# Mutating a minibinder against a Leeia acetyltransferase

The target is ribosomal protein S18-alanine N-acetyltransferase from Leeia, or possibly one domain of it: MKLQKLTDRWLDNLIELDAAASEWPWLRTQYLGSFEHHDAVYGWVDRDTLCGLAVVQYVLDEANLLNFAIAAEYQGQGFGKHWMQCVIQEARDKHASQTMFLEVRAGNAAAIKLYTRSGFVQTGLRKAYYPARNGREDAICMSLIMSDNLVTLEPAHG

The starting design is a 90-residue minibinder: GSEEIEEARRELKKLADFAEEVIGDDPELYGQFLEKAAAFLNAPEAEMRKLGRALLRFSLREVIPELGPDDKIEMLHFLNAFNVAVEKIN

In silico complex, binder last:
Amino acid sequence: MKLQKLTDRWLDNLIELDAAASEWPWLRTQYLGSFEHHDAVYGWVDRDTLCGLAVVQYVLDEANLLNFAIAAEYQGQGFGKHWMQCVIQEARDKHASQTMFLEVRAGNAAAIKLYTRSGFVQTGLRKAYYPARNGREDAICMSLIMSDNLVTLEPAHG
Amino acid sequence: GSEEIEEARRELKKLADFAEEVIGDDPELYGQFLEKAAAFLNAPEAEMRKLGRALLRFSLREVIPELGPDDKIEMLHFLNAFNVAVEKIN
């Protein structure tokens, strides 16, 4: 499994994957906003097929996971945890992030389980944060403290 | 140099305009935001990265938690654009 930074050429694929995988998929305008503002839009791509996505914003030493999805056929098989580890590693190694934050709908038990198994802990609750079909839904706030364990290799020993 | 400073000022203006829209009716919070923005704008070049980072940290810690989900994402966009510009100052 290899993380790839996507360009807006993948827009239709992102929308299609998200719509099939999520109860509350992002809109086209949200993905366009991420590309316009240079959010990191990541894909797990297998032979030109988009199998997973993540959208991350970086500010200072913090990462905000704004969207995360696995194609429906890969759900419930451990691929979500592996994809999440790729995203976490990218944030730590390429962006020097020390903490990753997310919010998740309180009713999204599958996502909460995945995030918990990936090392996220609950840090708060935002009442009535998300719109829902009959009113609003609470968000669970979660964070992952990433060890800043930089191994500096000597530039040259010869 | 002066090009990087002018870019950071442009990005700060965009950030500040959005901040007024989303927290401008909270005089204590918006006042604290403006105080840190003014500190950045009036700083000598050697202090600008430090003060820009202080505004960014304040916004992440005190402003972002007050926003709904769509406003949070938009604020993070402006914060990131300002952050990229601030990190180029040297």

The binder meets the site with its third and fourth helices. At the centre, a target strand and loop present hydrophobic Val59 and Leu60 beside acidic Asp61 and Glu62. The target also offers a polar patch of His37, Asp39 and Gln57, and a region formed by Glu103, Arg126, Tyr129 and Tyr130.

All structures here are predictions, and each effect is computed from the modelled interface rather than measured. Every mutation is made in the working design, the best binder so far, which at first is the starting sequence.

## Arginine 57 to valine

This design is predicted to bind much more weakly. In helix 3, binder Arg57 lies against target Leu60 and forms salt bridges with target Asp61 and Glu62. With valine, the binder has no reliable placement, plausibly because a short, neutral side chain cannot pair with those acids.

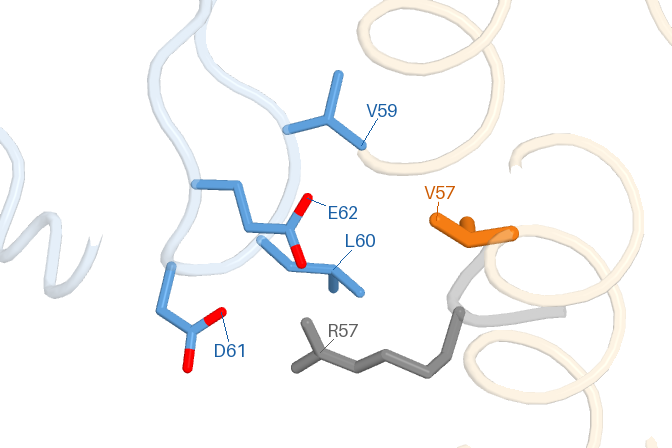
Arginine 57 to valine, overlaid on the earlier pose, with the old side chain gray, the new one orange, and target Val59, Leu60, Asp61 and Glu62 blue. Here and below, any dashes link polar atoms that lie close in one sampled model; the discussion ignores those that don't recur across predictions.

## Aspartate 70 to alanine

A far weaker binder is expected from this mutation. Binder Asp70, in helix 4, only grazes target Gln30, yet the alanine design cannot be positioned with confidence. So slight a contact does not explain the loss.

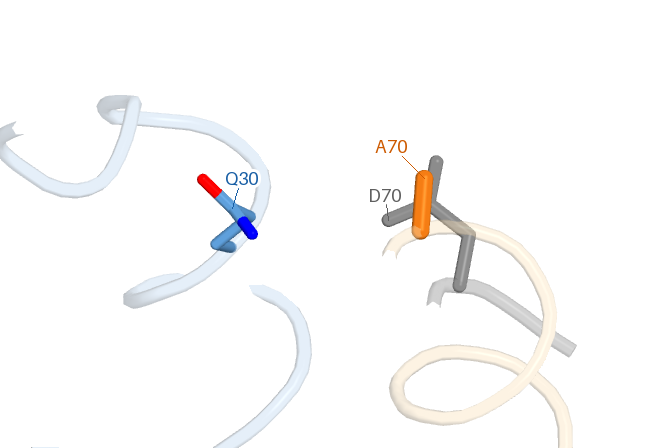
Aspartate 70 to alanine, beside target Gln30.

## Proline 65 to tryptophan

The mutation is predicted to diminish binding sharply. At the end of helix 3, binder Pro65 hydrogen-bonds through its backbone to target Arg126. Tryptophan leaves the binding arrangement uncertain. Proline's rigid ring may hold that backbone in position, or the large indole may fit poorly.

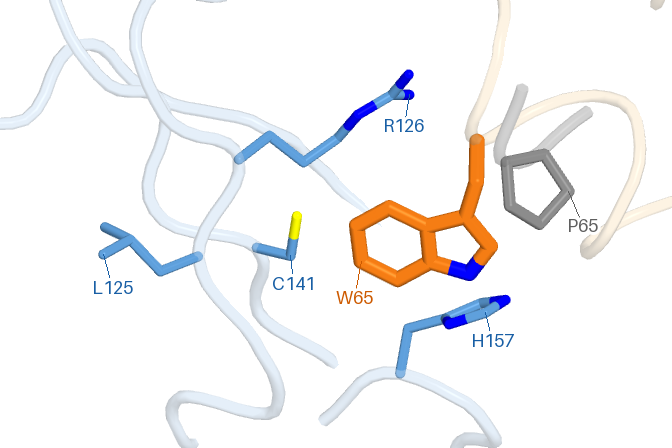
Proline 65 to tryptophan, with target Leu125, Arg126, Cys141 and His157.

## Arginine 57 to alanine

With alanine, the design is expected to be a much weaker binder. A methyl group offers neither arginine's charge for target Asp61 and Glu62 nor its reach along target Leu60, and no dependable complex emerges. Since alanine suits helices, valine's poor helix preference is unlikely to be the whole explanation for the earlier result.

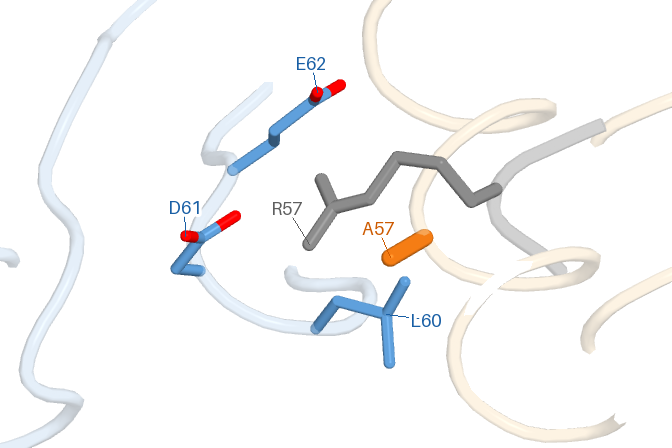
Arginine 57 to alanine, overlaid on the earlier pose near target Leu60, Asp61 and Glu62.

## Glutamate 74 to valine

Predicted binding is far weaker here. Binder Glu74, in helix 4, merely brushes target His37, and the valine design has no clear docking position. A branched hydrophobic residue might disturb the helix, but the contacts themselves give little explanation.

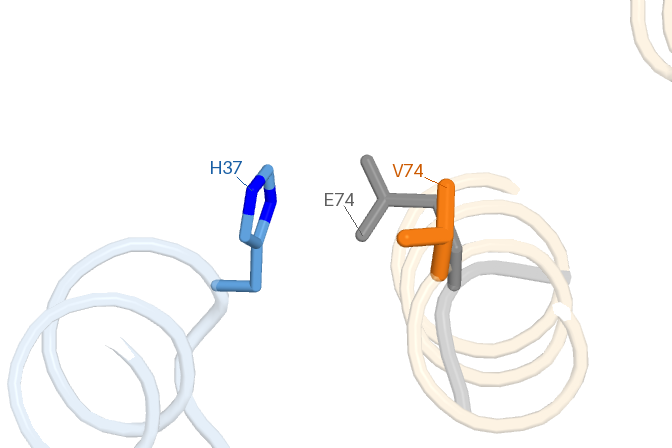
Glutamate 74 to valine, next to target His37.

## Arginine 57 to isoleucine

Isoleucine is predicted to diminish binding greatly. It could in principle cover target Leu60 better than valine or alanine, but the binder's placement is again unreliable. Added hydrophobic bulk apparently cannot replace the salt bridges to target Asp61 and Glu62.

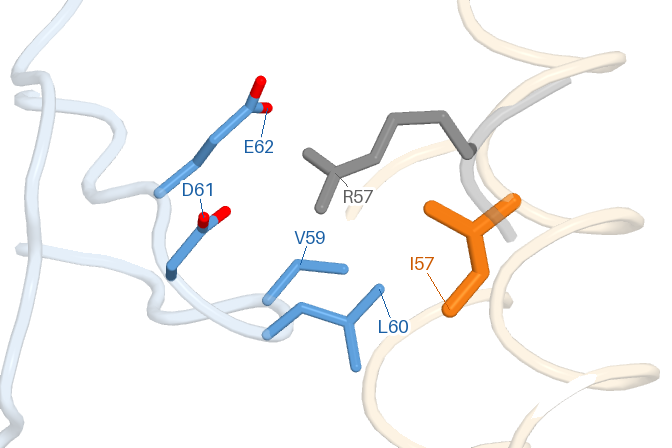
Arginine 57 to isoleucine, with target Val59, Leu60, Asp61 and Glu62.

## Lysine 72 to leucine

This design is expected to bind much more weakly. Binder Lys72, in helix 4, rests against target Glu103 and forms a salt bridge with it. The leucine design yields no trustworthy arrangement, perhaps because the target's carboxylate would be left without its positive partner.

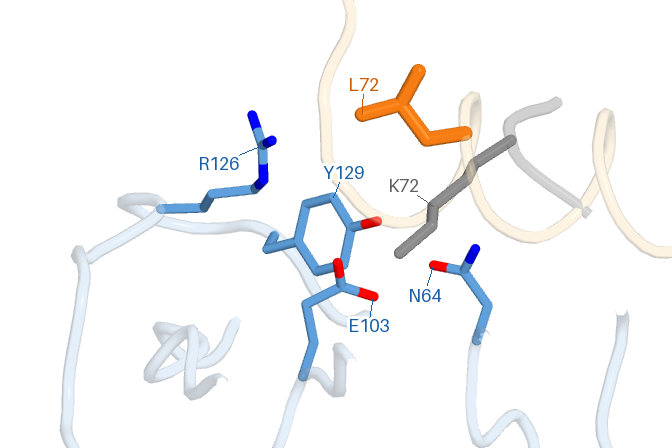
Lysine 72 to leucine, overlaid on the earlier pose among target Asn64, Glu103, Arg126 and Tyr129.

## Arginine 57 to methionine

The prediction is for a far weaker binder. Methionine is long and flexible, resembling the part of arginine that lies on target Leu60, yet the complex remains ill defined. Valine, alanine, isoleucine and methionine differ in shape but are all neutral, which suggests that pairing with target Asp61 and Glu62 is what matters.

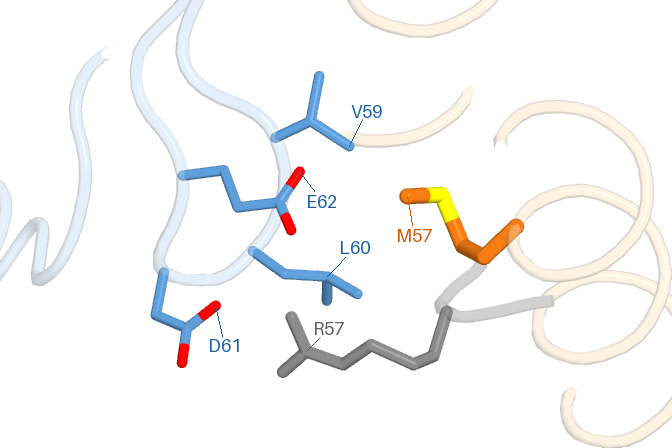
Arginine 57 to methionine, near target Val59, Leu60, Asp61 and Glu62.

## Leucine 60 to methionine

The design is predicted to bind more weakly. Binder Leu60, in helix 3, sits against target Val59. Methionine keeps that contact, but binder Leu79 loses its own contact with the same valine. Leucine's branched shape may fit this shared hydrophobic cluster better.

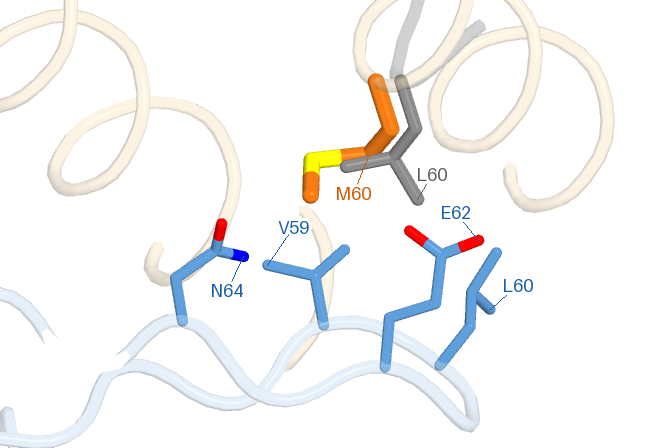
Binder leucine 60 to methionine, with target Val59, Leu60, Glu62 and Asn64.

## Asparagine 83 to glutamine

This mutation is predicted to boost binding, and it enters the working design. Binder Asn83, in helix 4, touches target Val59. Glutamine keeps that contact and adds hydrogen bonds to the backbone of target Tyr58 and Leu60, probably because its extra methylene brings the amide within reach. Elsewhere, binder Leu60 now meets target Leu60, and binder Lys72 hydrogen-bonds to target Asn64.

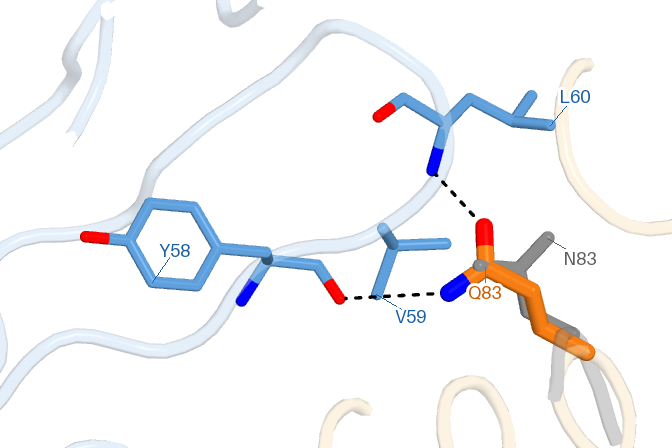
Asparagine 83 to glutamine, alongside target Tyr58, Val59 and Leu60.

## Proline 69 to asparagine

Compared with the working design carrying Gln83, this is expected to be a much weaker binder. Binder Pro69, at the start of helix 4, nestles against target Tyr129 and Tyr130. Asparagine still touches Tyr129 and gains a backbone hydrogen bond to it, but loses Tyr130. The new bond apparently cannot make up for proline's fit against the aromatic rings.

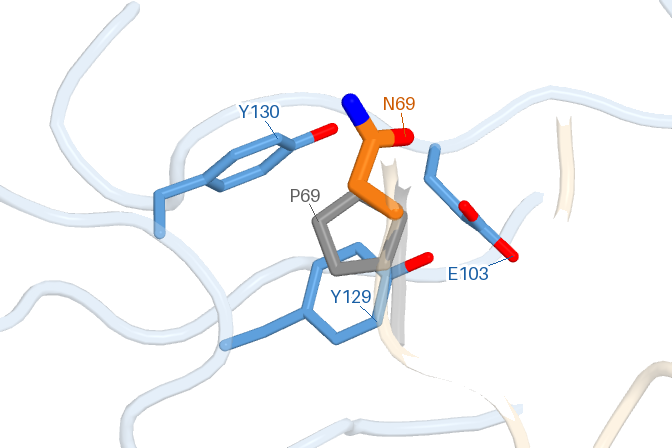
Proline 69 to asparagine, with target Glu103, Tyr129 and Tyr130.

## Histidine 77 to arginine

The design is predicted to bind more tightly, so Arg77 joins Gln83 in the working design. Binder His77, in helix 4, hydrogen-bonds to target His37 and Asp39 and leans on His37. Arginine lies along target Gly33, His37 and Asp39, hydrogen-bonds to Ser34 and forms a salt bridge with Asp39. Its length and charge seem well matched to this polar patch. Meanwhile, binder Asn80 takes over from Gln83 in bonding to the backbone of target Tyr58.

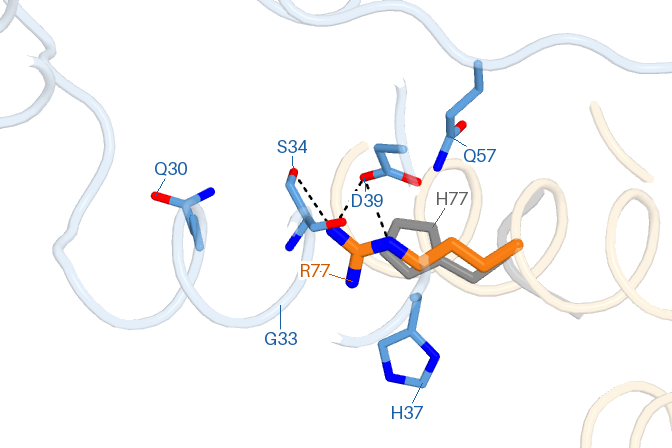
Histidine 77 to arginine, among target Gln30, Gly33, Ser34, His37, Asp39 and Gln57.

## Proline 69 to glutamine

Glutamine is predicted to diminish binding severely. Like proline, it contacts target Tyr129 and Tyr130, but binder Lys72 loses its hydrogen bond to target Asn64 and its packing against Glu103. Touching the tyrosines therefore seems insufficient. Together with the asparagine result, this suggests that proline's rigid shape helps seat the start of helix 4.

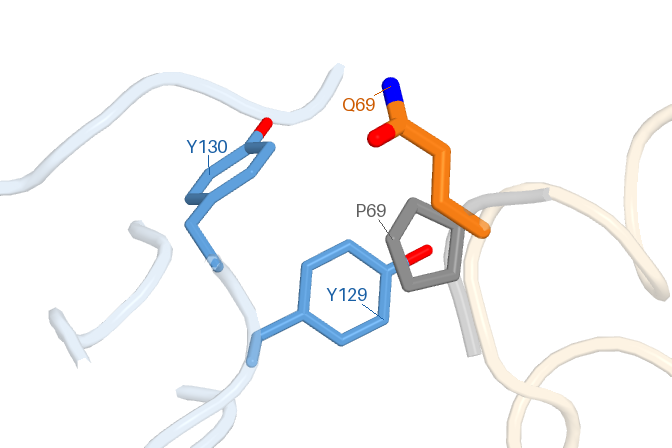
Proline 69 to glutamine, beside target Tyr129 and Tyr130.

## Phenylalanine 78 to leucine

Predicted binding is essentially unchanged, and the working design keeps Phe78. Neither side chain at this helix 4 position makes lasting contact with the target, which may be why exchanging one hydrophobic residue for another is tolerated.

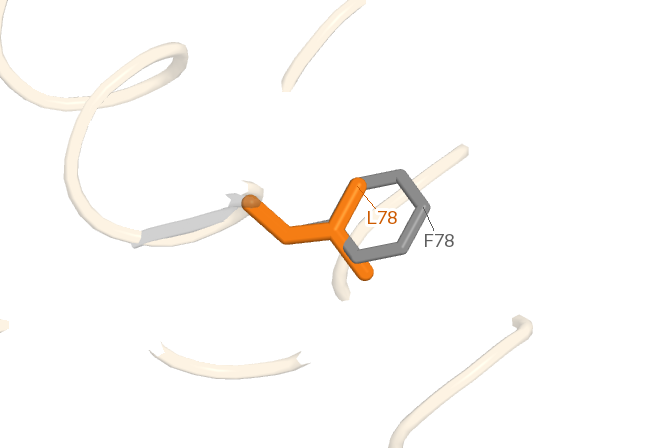
Phenylalanine 78 to leucine, with no target residue near enough to draw.

## Glutamate 62 to lysine

This design is predicted to bind far more weakly. Binder Glu62, in helix 3, has no consistent target contact, and neither does the lysine. However, binder Leu60 loses contact with target Leu60, and binder Gln83 with target Val59. Reversing the charge may shift the binder's helices, though the contacts do not establish a cause.

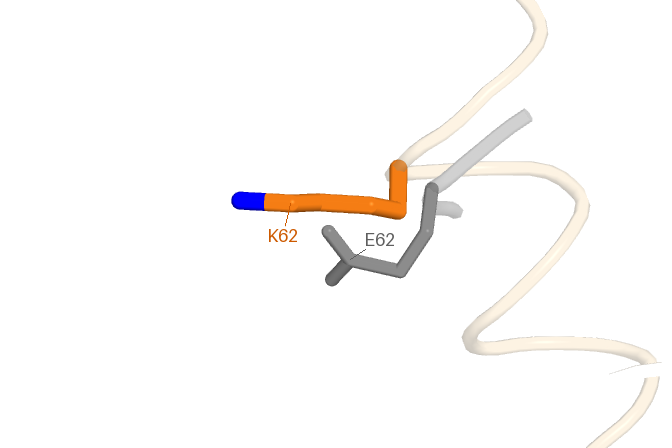
Binder glutamate 62 to lysine, with no target residue close enough to show.

## The final design

The best design carries asparagine 83 to glutamine and histidine 77 to arginine, and is predicted to bind much more tightly than the start, with a confidently modelled interface.

Its sequence is: GSEEIEEARRELKKLADFAEEVIGDDPELYGQFLEKAAAFLNAPEAEMRKLGRALLRFSLREVIPELGPDDKIEMLRFLNAFQVAVEKIN

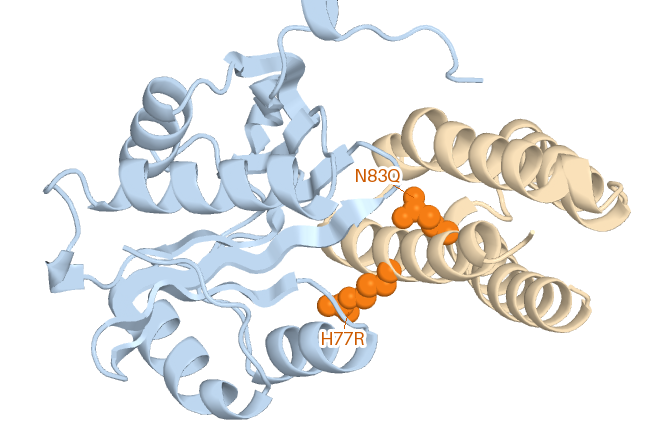
The final complex, with the target pale blue, the binder pale orange, and the mutated binder side chains Arg77 and Gln83 as orange spheres.

## What this target wants from a binder

The predictions favor long, positive side chains facing the target's acids: binder Arg57 at Asp61 and Glu62, binder Lys72 at Glu103, and binder Arg77 at Asp39. In the final model, binder Arg61 also pairs with target Glu62.

Around target Val59 and Leu60, they favor close hydrophobic packing, supplied by binder Leu56, Leu60 and Leu79, and amides that reach the target's backbone, as binder Asn80 and Gln83 do. Binder Ile73 and Leu76 extend the interface over target Gln57, Asn64 and Leu66, though neither is tested by mutation. Proline is preferred at binder position 65, near target Arg126, and at 69, against the target's tyrosines.

The predictions argue against neutralizing binder Arg57 or Lys72, replacing those prolines, or substituting methionine for binder Leu60. They also favor keeping binder Glu62, Asp70 and Glu74, a reminder that a residue with little or no target contact is not necessarily free to change.